SCO4036 is an uncharacterized protein from Streptomyces coelicolor. The site bound by this antibody Fv consists of an acidic loop, the helix that follows it, and a neighbouring helix with a hydrophobic face.

Target sequence: MIRHLVLFKLNDGVGRDEPRVLAGVEAFRALGGQIEDLRFWECAWNISDRPIAYDFAINSAVDDADALKRYLEHPAHQAGVALWREFATWVIADYEF

Starting Fv: VH: QVQLQQSGPRLVRPSQTLSLTCAISGDSITTSLRWWNWIRQSPSRGLEWLGYTGYSKRWRNDYAVSVKSRITVNPDTSRNQFTLQLNSVTPEDTALYYCARLNRHLYFDYWGQGTLVTVSS VL: QSALTQPASVSGSPGQSITISCTGTSSDVGLLNFVSWYQQHPDKAPKVLLYYVNKRASGVSSRFSGSKSGNTASLTISGLQAEDQADYHCSSLAIKEVDVFGGGTKLTVL

Co-folded model of the target and the binder:
Amino acid sequence: MIRHLVLFKLNDGVGRDEPRVLAGVEAFRALGGQIEDLRFWECAWNISDRPIAYDFAINSAVDDADALKRYLEHPAHQAGVALWREFATWVIADYEF
Amino acid sequence: QVQLQQSGPRLVRPSQTLSLTCAISGDSITTSLRWWNWIRQSPSRGLEWLGYTGYSKRWRNDYAVSVKSRITVNPDTSRNQFTLQLNSVTPEDTALYYCARLNRHLYFDYWGQGTLVTVSS
Amino acid sequence: QSALTQPASVSGSPGQSITISCTGTSSDVGLLNFVSWYQQHPDKAPKVLLYYVNKRASGVSSRFSGSKSGNTASLTISGLQAEDQADYHCSSLAIKEVDVFGGGTKLTVL
Repeated sequence: MIRHLVLFKLNDGVGRDEPRVLAGVEAFRALGGQIEDLRFWECAWNISDRPIAYDFAINSAVDDADALKRYLEHPAHQAGVALWREFATWVIADYEF
Repeated sequence: QVQLQQSGPRLVRPSQTLSLTCAISGDSITTSLRWWNWIRQSPSRGLEWLGYTGYSKRWRNDYAVSVKSRITVNPDTSRNQFTLQLNSVTPEDTALYYCARLNRHLYFDYWGQGTLVTVSS
Repeated sequence: QSALTQPASVSGSPGQSITISCTGTSSDVGLLNFVSWYQQHPDKAPKVLLYYVNKRASGVSSRFSGSKSGNTASLTISGLQAEDQADYHCSSLAIKEVDVFGGGTKLTVL
């Protein structure tokens, strides 16, 4: 299986309670029920008060590289990414387990 | 019960600033997960979202791309009201202007009565 | 020009069901589930009917229902009544704006 981790950092001055951020969080929370290739789906706000902490995390899992590609290309995933690009940057890690 | 009461001039000359005020009763302008918006309506464009102000640890604003260079929405905590300022108006800014509250479900649940503003020489 | 496309007018007789369409793009209606519908009687401010595509706002009759397929959202009014004669506006969250609206649909009850 492949684990797909994403860590988002909100752009300077962006608050968690802004309308677009609420919409972006809702869009990602809905993905777990919209994409059949997802074997595991979890997303949540960071709770740590540390300088190196990011703001929002996705933890997901898929069966293989073909499933990963279908997930990344899925219209619902691309919608969530398009929203988040307006107010955040992110880093990813993909690994087999 | 939440009510939004609008005031402001109804005739503005081209190149001048359109200014409108929305007074809030039954709620506070600082209530979390509430955003205070201006929306206008014209026969040619229908309803058009213009922008908002809202409080979340600090005052935050967002504006429609089409007016972003000319618009300001300002809160007034002491009077529990907010204002629209739209600079450099043209006759295309002639419209019925509404203030409206956006709630946490991202729909407009309370609206002002509307102010028809004419931009004309 | 409005960001979302609605028919300019629709009509129906009392007791009928009618449907009003709202067509956007893959970056608003098609992609996101933030479609709302507003009813506006003459000389009145709009009043919300539905949000999240198909959720009725408090106090709204079950005669109003919503759905979405592809880039098109729909408002259905069943059991049409004279007081349903009004303008109807759809809206959606869009990538770059808090909300974009349709051009509005005038419903006439004959």

All structures and binding effects described here are computed rather than measured. Numbering runs sequentially along each chain, and antibody residues are marked heavy or light.

At the start, the heavy chain covers target Gly13, Asp17 and Glu18 in the loop and surrounds Pro19 at the head of the helix. The light chain lies across target Ala23 and Glu26 and reaches Ala82, Leu83 and Glu86 on the neighbouring helix. Each step mutates the best design so far, the incumbent, and is judged against it.

Step 1, heavy Leu106→Met / light Ile95→Trp / light Glu97→Tyr, greatly reduces predicted binding. No reliable pose emerges. Heavy Leu106 had rested on target Pro19 and Ala23, and light Ile95 on target Ala82 and Leu83. Added bulk may spoil that fit, but no single mutation can be blamed.

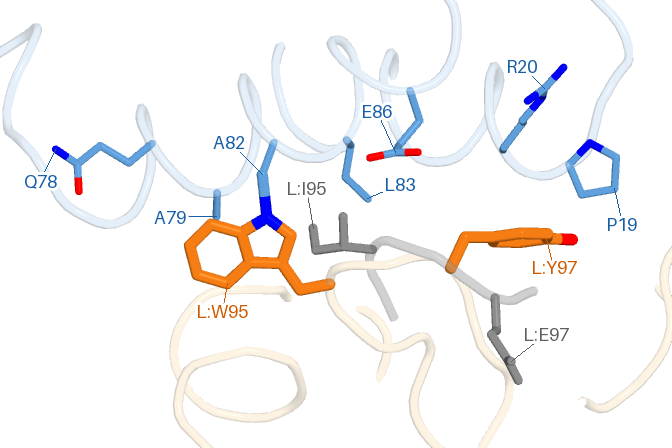
Light Ile95→Trp / light Glu97→Tyr near target Arg20, Ala82, Leu83 and Glu86, with old side chains gray, new ones orange and target residues blue. Throughout, dashed lines are the polar contacts of just the one model drawn; only those that persist from model to model count as bonds in the text.

Step 2, heavy Trp35→Phe / light Lys96→Gly, probably comes out behind in the prediction. The smaller ring still covers target Glu18, Pro19 and Leu22. Glycine gives up a salt bridge to target Glu86 and a backbone hydrogen bond to target Arg20, which looks the likelier cost.

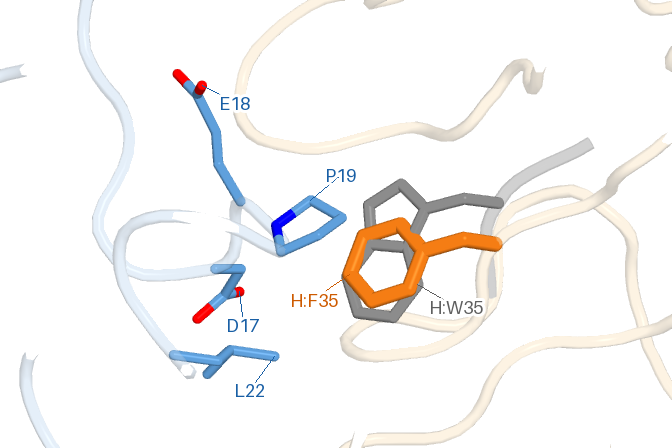
Heavy Trp35→Phe beside target Asp17, Glu18, Pro19 and Leu22.

With heavy Arg60→Ile / light Phe34→Ile in step 3, predicted binding is improved, and this becomes the incumbent. Heavy Ile60 touches target Glu18 without pairing with its charge, but heavy Arg58 takes over the salt bridge. Light Ile34 keeps target Glu26 and loses Ala23. New packing elsewhere may explain the gain: heavy Leu106 meets target Leu22, and light Val98 meets target Pro19.

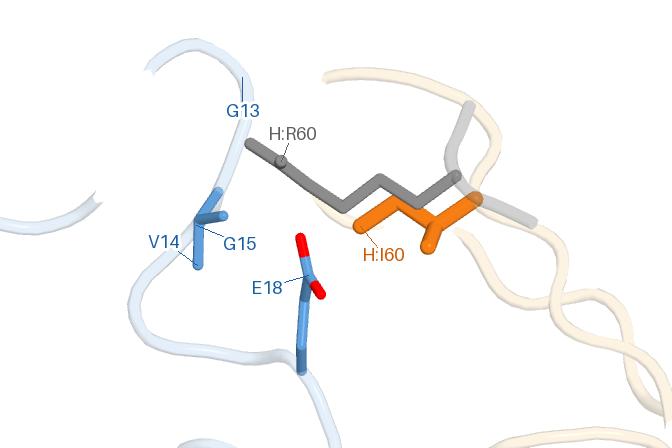
Heavy Arg60→Ile beside target Gly13, Val14, Gly15 and Glu18.

The modelled interface deteriorates in step 4, heavy Leu33→Lys / heavy Ile60→Tyr / heavy Leu106→Tyr.

Heavy Tyr106 gains a hydrogen bond to target Glu26 but leaves Pro19 and Ala23, a nonpolar patch that seems better suited to leucine. Heavy Lys33 only grazes target Asp17, and heavy Arg58 loses its salt bridge.

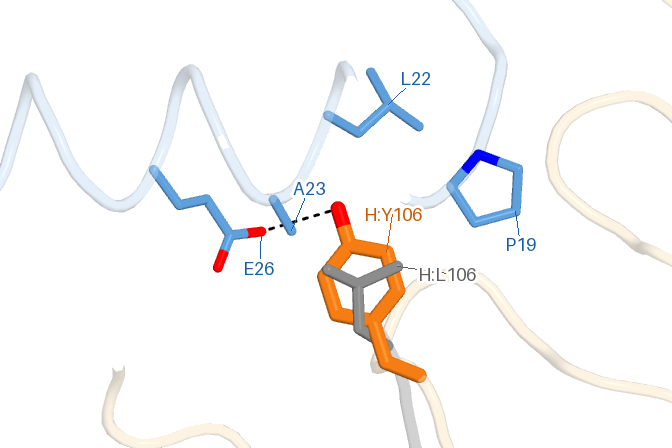
Heavy Leu106→Tyr beside target Pro19, Leu22, Ala23 and Glu26.

Step 5, heavy Trp35→Phe / light Asn33→Asp / light Ile34→Phe / light Ile95→Leu, leaves predicted binding essentially unchanged, so the incumbent stays. Heavy Phe35 holds target Pro19 and Leu22, light Phe34 recovers target Ala23, and light Leu95 trades target Glu86 for Leu83. Light Asp33 remains peripheral. Gains and losses appear to cancel.

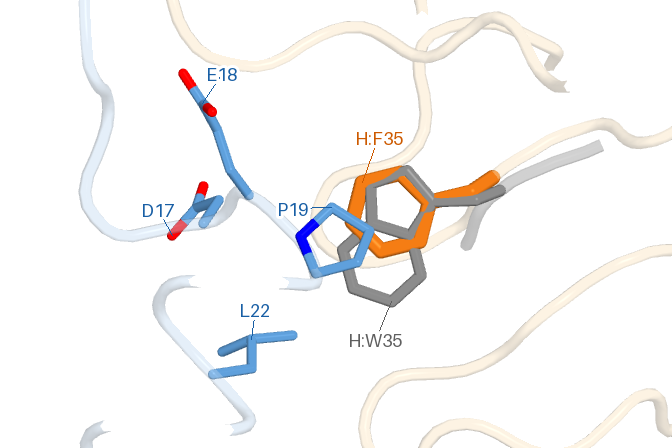
Heavy Trp35→Phe with target Asp17, Glu18, Pro19 and Leu22.

Step 6, heavy Ile60→Lys / light Lys96→Tyr, is predicted to destabilize the complex. Heavy Lys60 pairs with target Glu18, but heavy Arg58 loses that same pairing, and the lysine sits near the like charge of target Arg20. Meanwhile, light Tyr96 replaces the salt bridge to target Glu86 with simple packing.

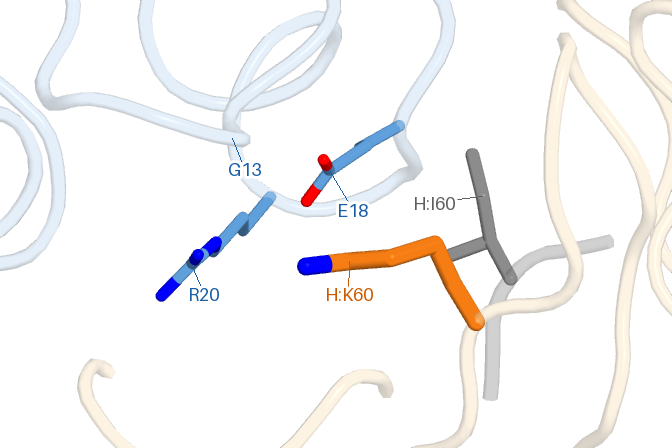
Heavy Ile60→Lys near target Gly13, Glu18 and Arg20.

Step 7, heavy Ser32→Arg / heavy Ile60→Arg / light Leu32→Gly / light Ile34→Phe, comes out ahead in the prediction and is carried forward. Two mutations undo step 3: heavy Arg60 again engages target Glu18 and the Gly13 backbone, and light Phe34 again covers target Ala23. Light position 32 makes no lasting contact either way. In CDR-H1, heavy Arg32 forms a salt bridge with target Asp17 where serine had no regular partner. That is a plausible source of the gain, though it is not isolated.

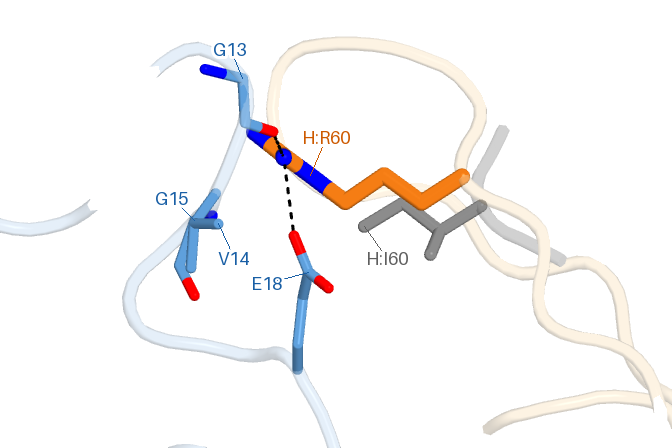
Heavy Ile60→Arg beside target Gly13, Val14, Gly15 and Glu18.

In step 8, heavy Ile29→Val / heavy Ser56→Tyr / light Gly32→Leu / light Val98→Pro is far inferior by the score. Heavy Tyr56 lies along the target loop but sacrifices serine's hydrogen bond to Asp17. Light Pro98 loses target Pro19 and may distort CDR-L3. Heavy Leu33 also loses its packing, and light Leu32 reaching target Leu83 does not compensate.

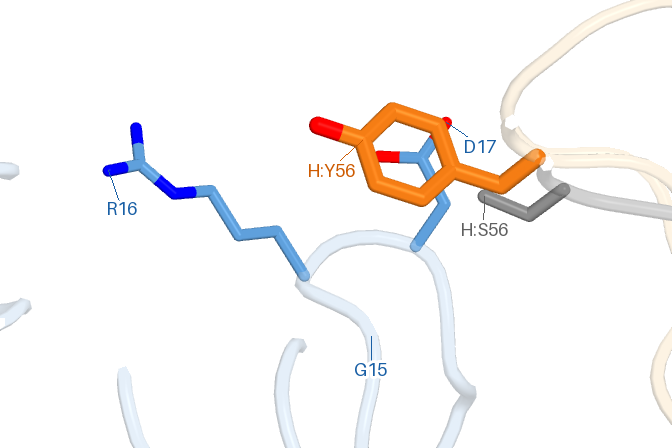
Heavy Ser56→Tyr beside target Gly15, Arg16 and Asp17.

After heavy Arg32→Ser / heavy Leu106→Gly in step 9, predicted binding is sharply reduced. The Fv can no longer be placed with confidence. Removing both the salt bridge to target Asp17 and the CDR-H3 side chain over target Pro19 and Ala23 presumably takes away too much support.

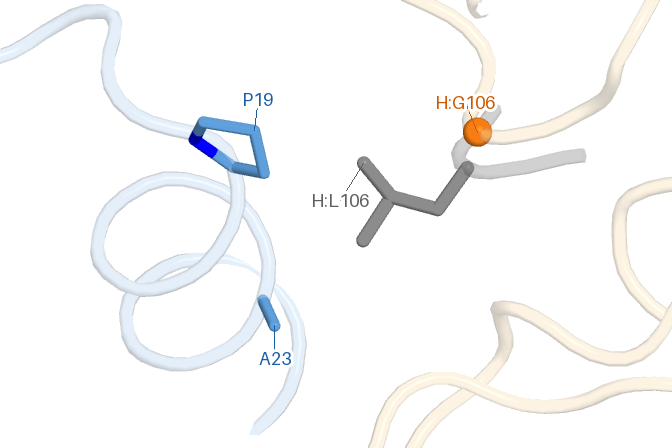
Heavy Leu106→Gly beside target Pro19 and Ala23.

Step 10 brings heavy Leu33→Asp / heavy Tyr52→Ser / heavy Arg58→His / light Leu93→Trp, and the modelled interface deteriorates badly. The pose shifts, heavy Ser52 fails to reach target Pro19, and the hydrogen bonds to the target Gly13 backbone disappear. Heavy Asp33 puts an acid near target Asp17, while light Trp93 leaves target Leu83 for Pro19 and Arg20. Any of these could contribute.

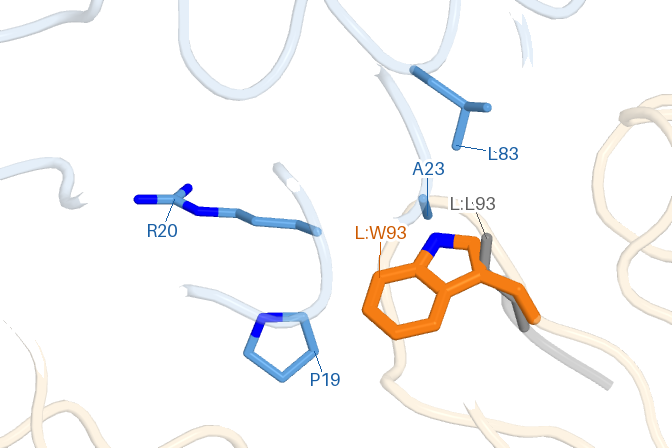
Light Leu93→Trp among target Pro19, Arg20, Ala23 and Leu83.

Step 11, light Phe34→Arg / light Ile95→Trp, is predicted to destabilize the complex severely. Arginine might in principle pair with target Glu26, but there is no dependable pose to inspect. Both designs with light Trp95 have ended this way, suggesting limited room against target Ala82 and Leu83, although each carried other mutations.

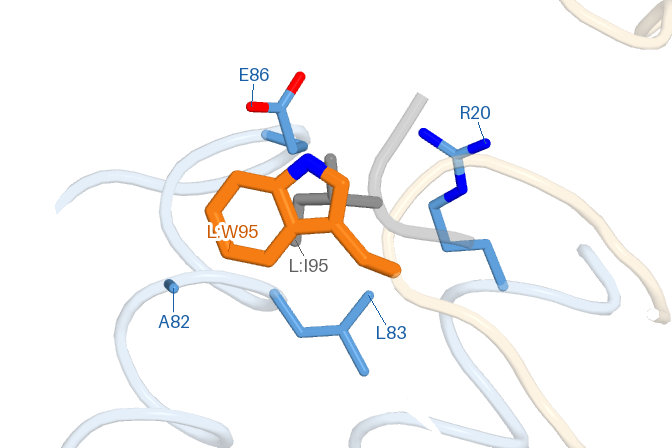
Light Ile95→Trp near target Arg20, Ala82, Leu83 and Glu86.

With heavy Trp35→Phe / light Asp28→Asn / light Ile95→Leu, step 12 comes out slightly ahead in the prediction and becomes the incumbent. Heavy Phe35 loses a hydrogen bond to the target Asp17 backbone but still covers Asp17, Pro19 and Leu22. Light Leu95 keeps target Ala82 and Glu86, and light Asn28 has no consistent partner. The small benefit may be indirect, as light Phe34 gains target Ala27 and light Tyr52 gains target Glu26.

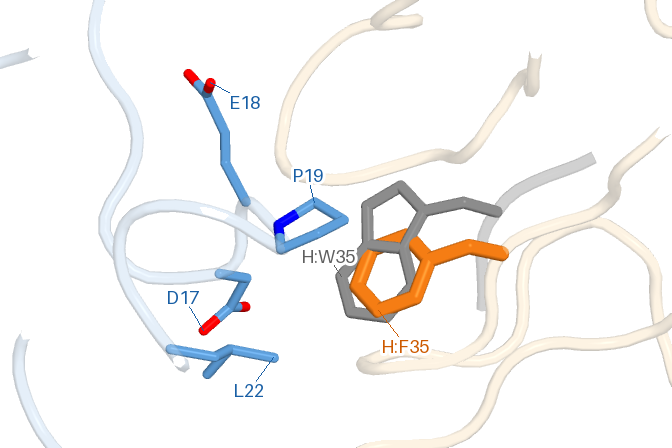
Heavy Trp35→Phe against target Asp17, Glu18, Pro19 and Leu22.

Step 13, heavy Arg58→Thr / light Asn33→Leu / light Leu95→Val, is about level by the score and is not kept. Threonine drops the hydrogen bond to target Gly13, and valine no longer reaches target Glu86. New packing of light Leu33 against target Glu26 and Ala27 may offset those losses.

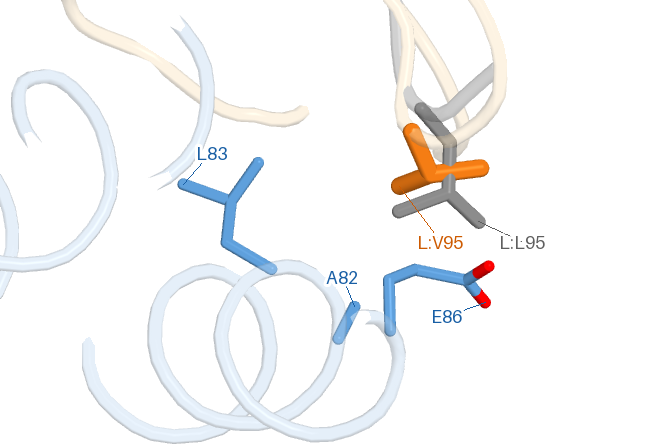
Light Leu95→Val beside target Ala82, Leu83 and Glu86.

In step 14, heavy Phe35→Asn / light Leu95→Ile reduces predicted binding. Isoleucine served in earlier incumbents, so suspicion falls on asparagine. It hydrogen-bonds to the target Asp17 backbone but loses Leu22, and heavy Arg58 and Arg60 both release target Gly13. A polar contact seems a poor substitute for a ring here.

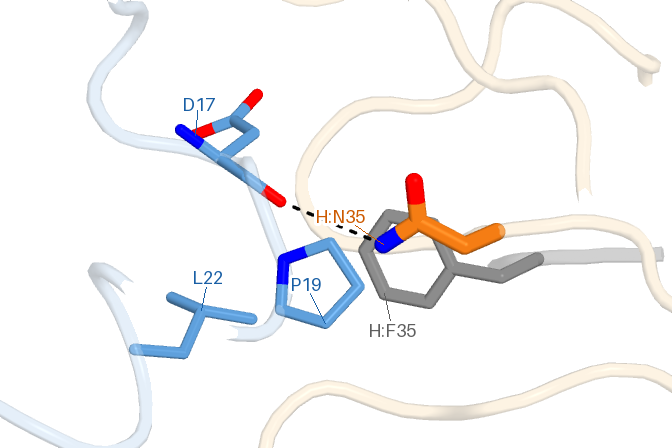
Heavy Phe35→Asn beside target Asp17, Pro19 and Leu22.

Step 15, heavy Arg60→Tyr / light Leu31→Phe / light Phe34→Met, falls behind in the prediction. Light Phe31 spreads onto target Ala27 and Ala76, but methionine loses target Ala23 and Ala27. Tyrosine keeps neither the salt bridge to target Glu18 nor the hydrogen bond to Gly13. The losses apparently outweigh the extra packing.

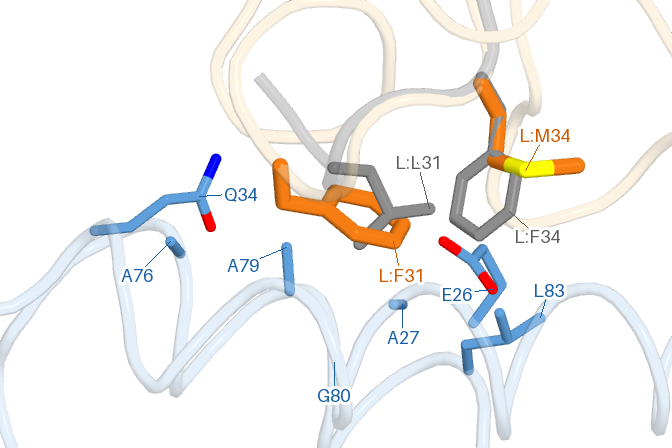
Light Leu31→Phe / light Phe34→Met, with the old binder laid onto the new pose, near target Glu26, Ala27, Ala76, Ala79 and Leu83.

With heavy Ser56→Asn / heavy Arg58→Thr / light Lys96→Tyr in step 16, predicted binding is greatly reduced. Asparagine hydrogen-bonds to target Asp17, but threonine lets go of target Gly13 and tyrosine cannot pair with the charge of target Glu86. Since heavy Thr58 was tolerated in step 13, the missing lysine is the stronger suspect.

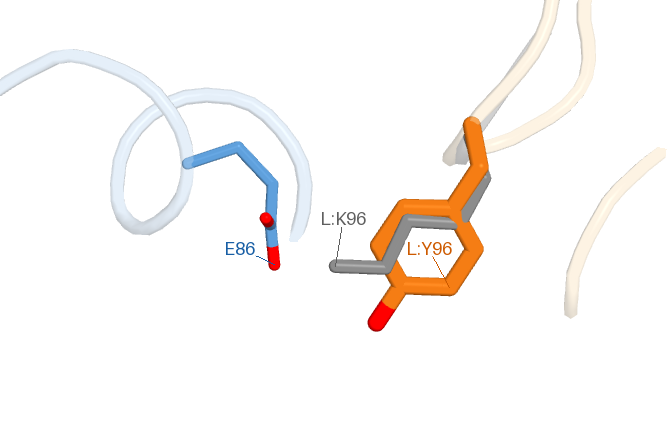
Light Lys96→Tyr beside target Glu86.

The best design overall comes from step 12 and carries heavy Ser32→Arg / heavy Trp35→Phe / light Asp28→Asn / light Leu32→Gly / light Ile95→Leu. Its predicted binding is much improved over the start, with moderate confidence in the modelled interface.

Final Fv: VH: QVQLQQSGPRLVRPSQTLSLTCAISGDSITTRLRFWNWIRQSPSRGLEWLGYTGYSKRWRNDYAVSVKSRITVNPDTSRNQFTLQLNSVTPEDTALYYCARLNRHLYFDYWGQGTLVTVSS VL: QSALTQPASVSGSPGQSITISCTGTSSNVGLGNFVSWYQQHPDKAPKVLLYYVNKRASGVSSRFSGSKSGNTASLTISGLQAEDQADYHCSSLALKEVDVFGGGTKLTVL

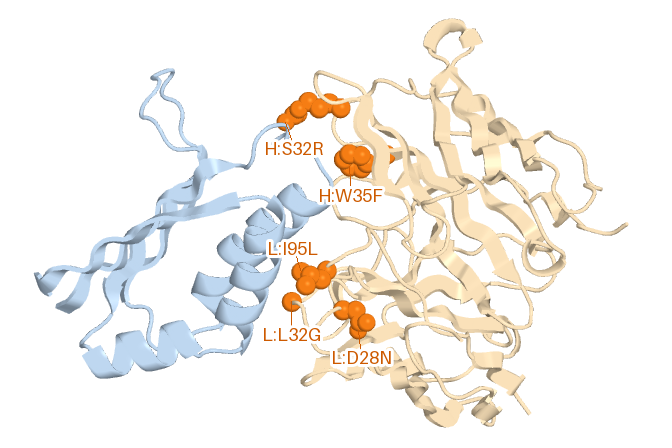
The final complex, with the target pale blue, the binder pale orange and side chains that differ from the start as orange spheres.

The predictions favor a hydrophobic centre flanked by positive charges. Around target Pro19, Leu22 and Ala23, that means aromatic rings at heavy 35 and 52 and leucines at heavy 33, 102 and 106. Toward target Ala79, Ala82 and Leu83, it means medium aliphatic side chains at light 31, 93 and 95, with phenylalanine or isoleucine at light 34 against target Glu26. At the edges, heavy Arg32 pairs with target Asp17, an arginine at heavy 60 or 58 with target Glu18, and light Lys96 with target Glu86.

Because mutations came in groups, the warnings are inferences. The predictions disfavor removing light Lys96, putting tryptophan at light 93 or 95, replacing heavy Leu106, and exchanging the rings around target Pro19 for small polar side chains.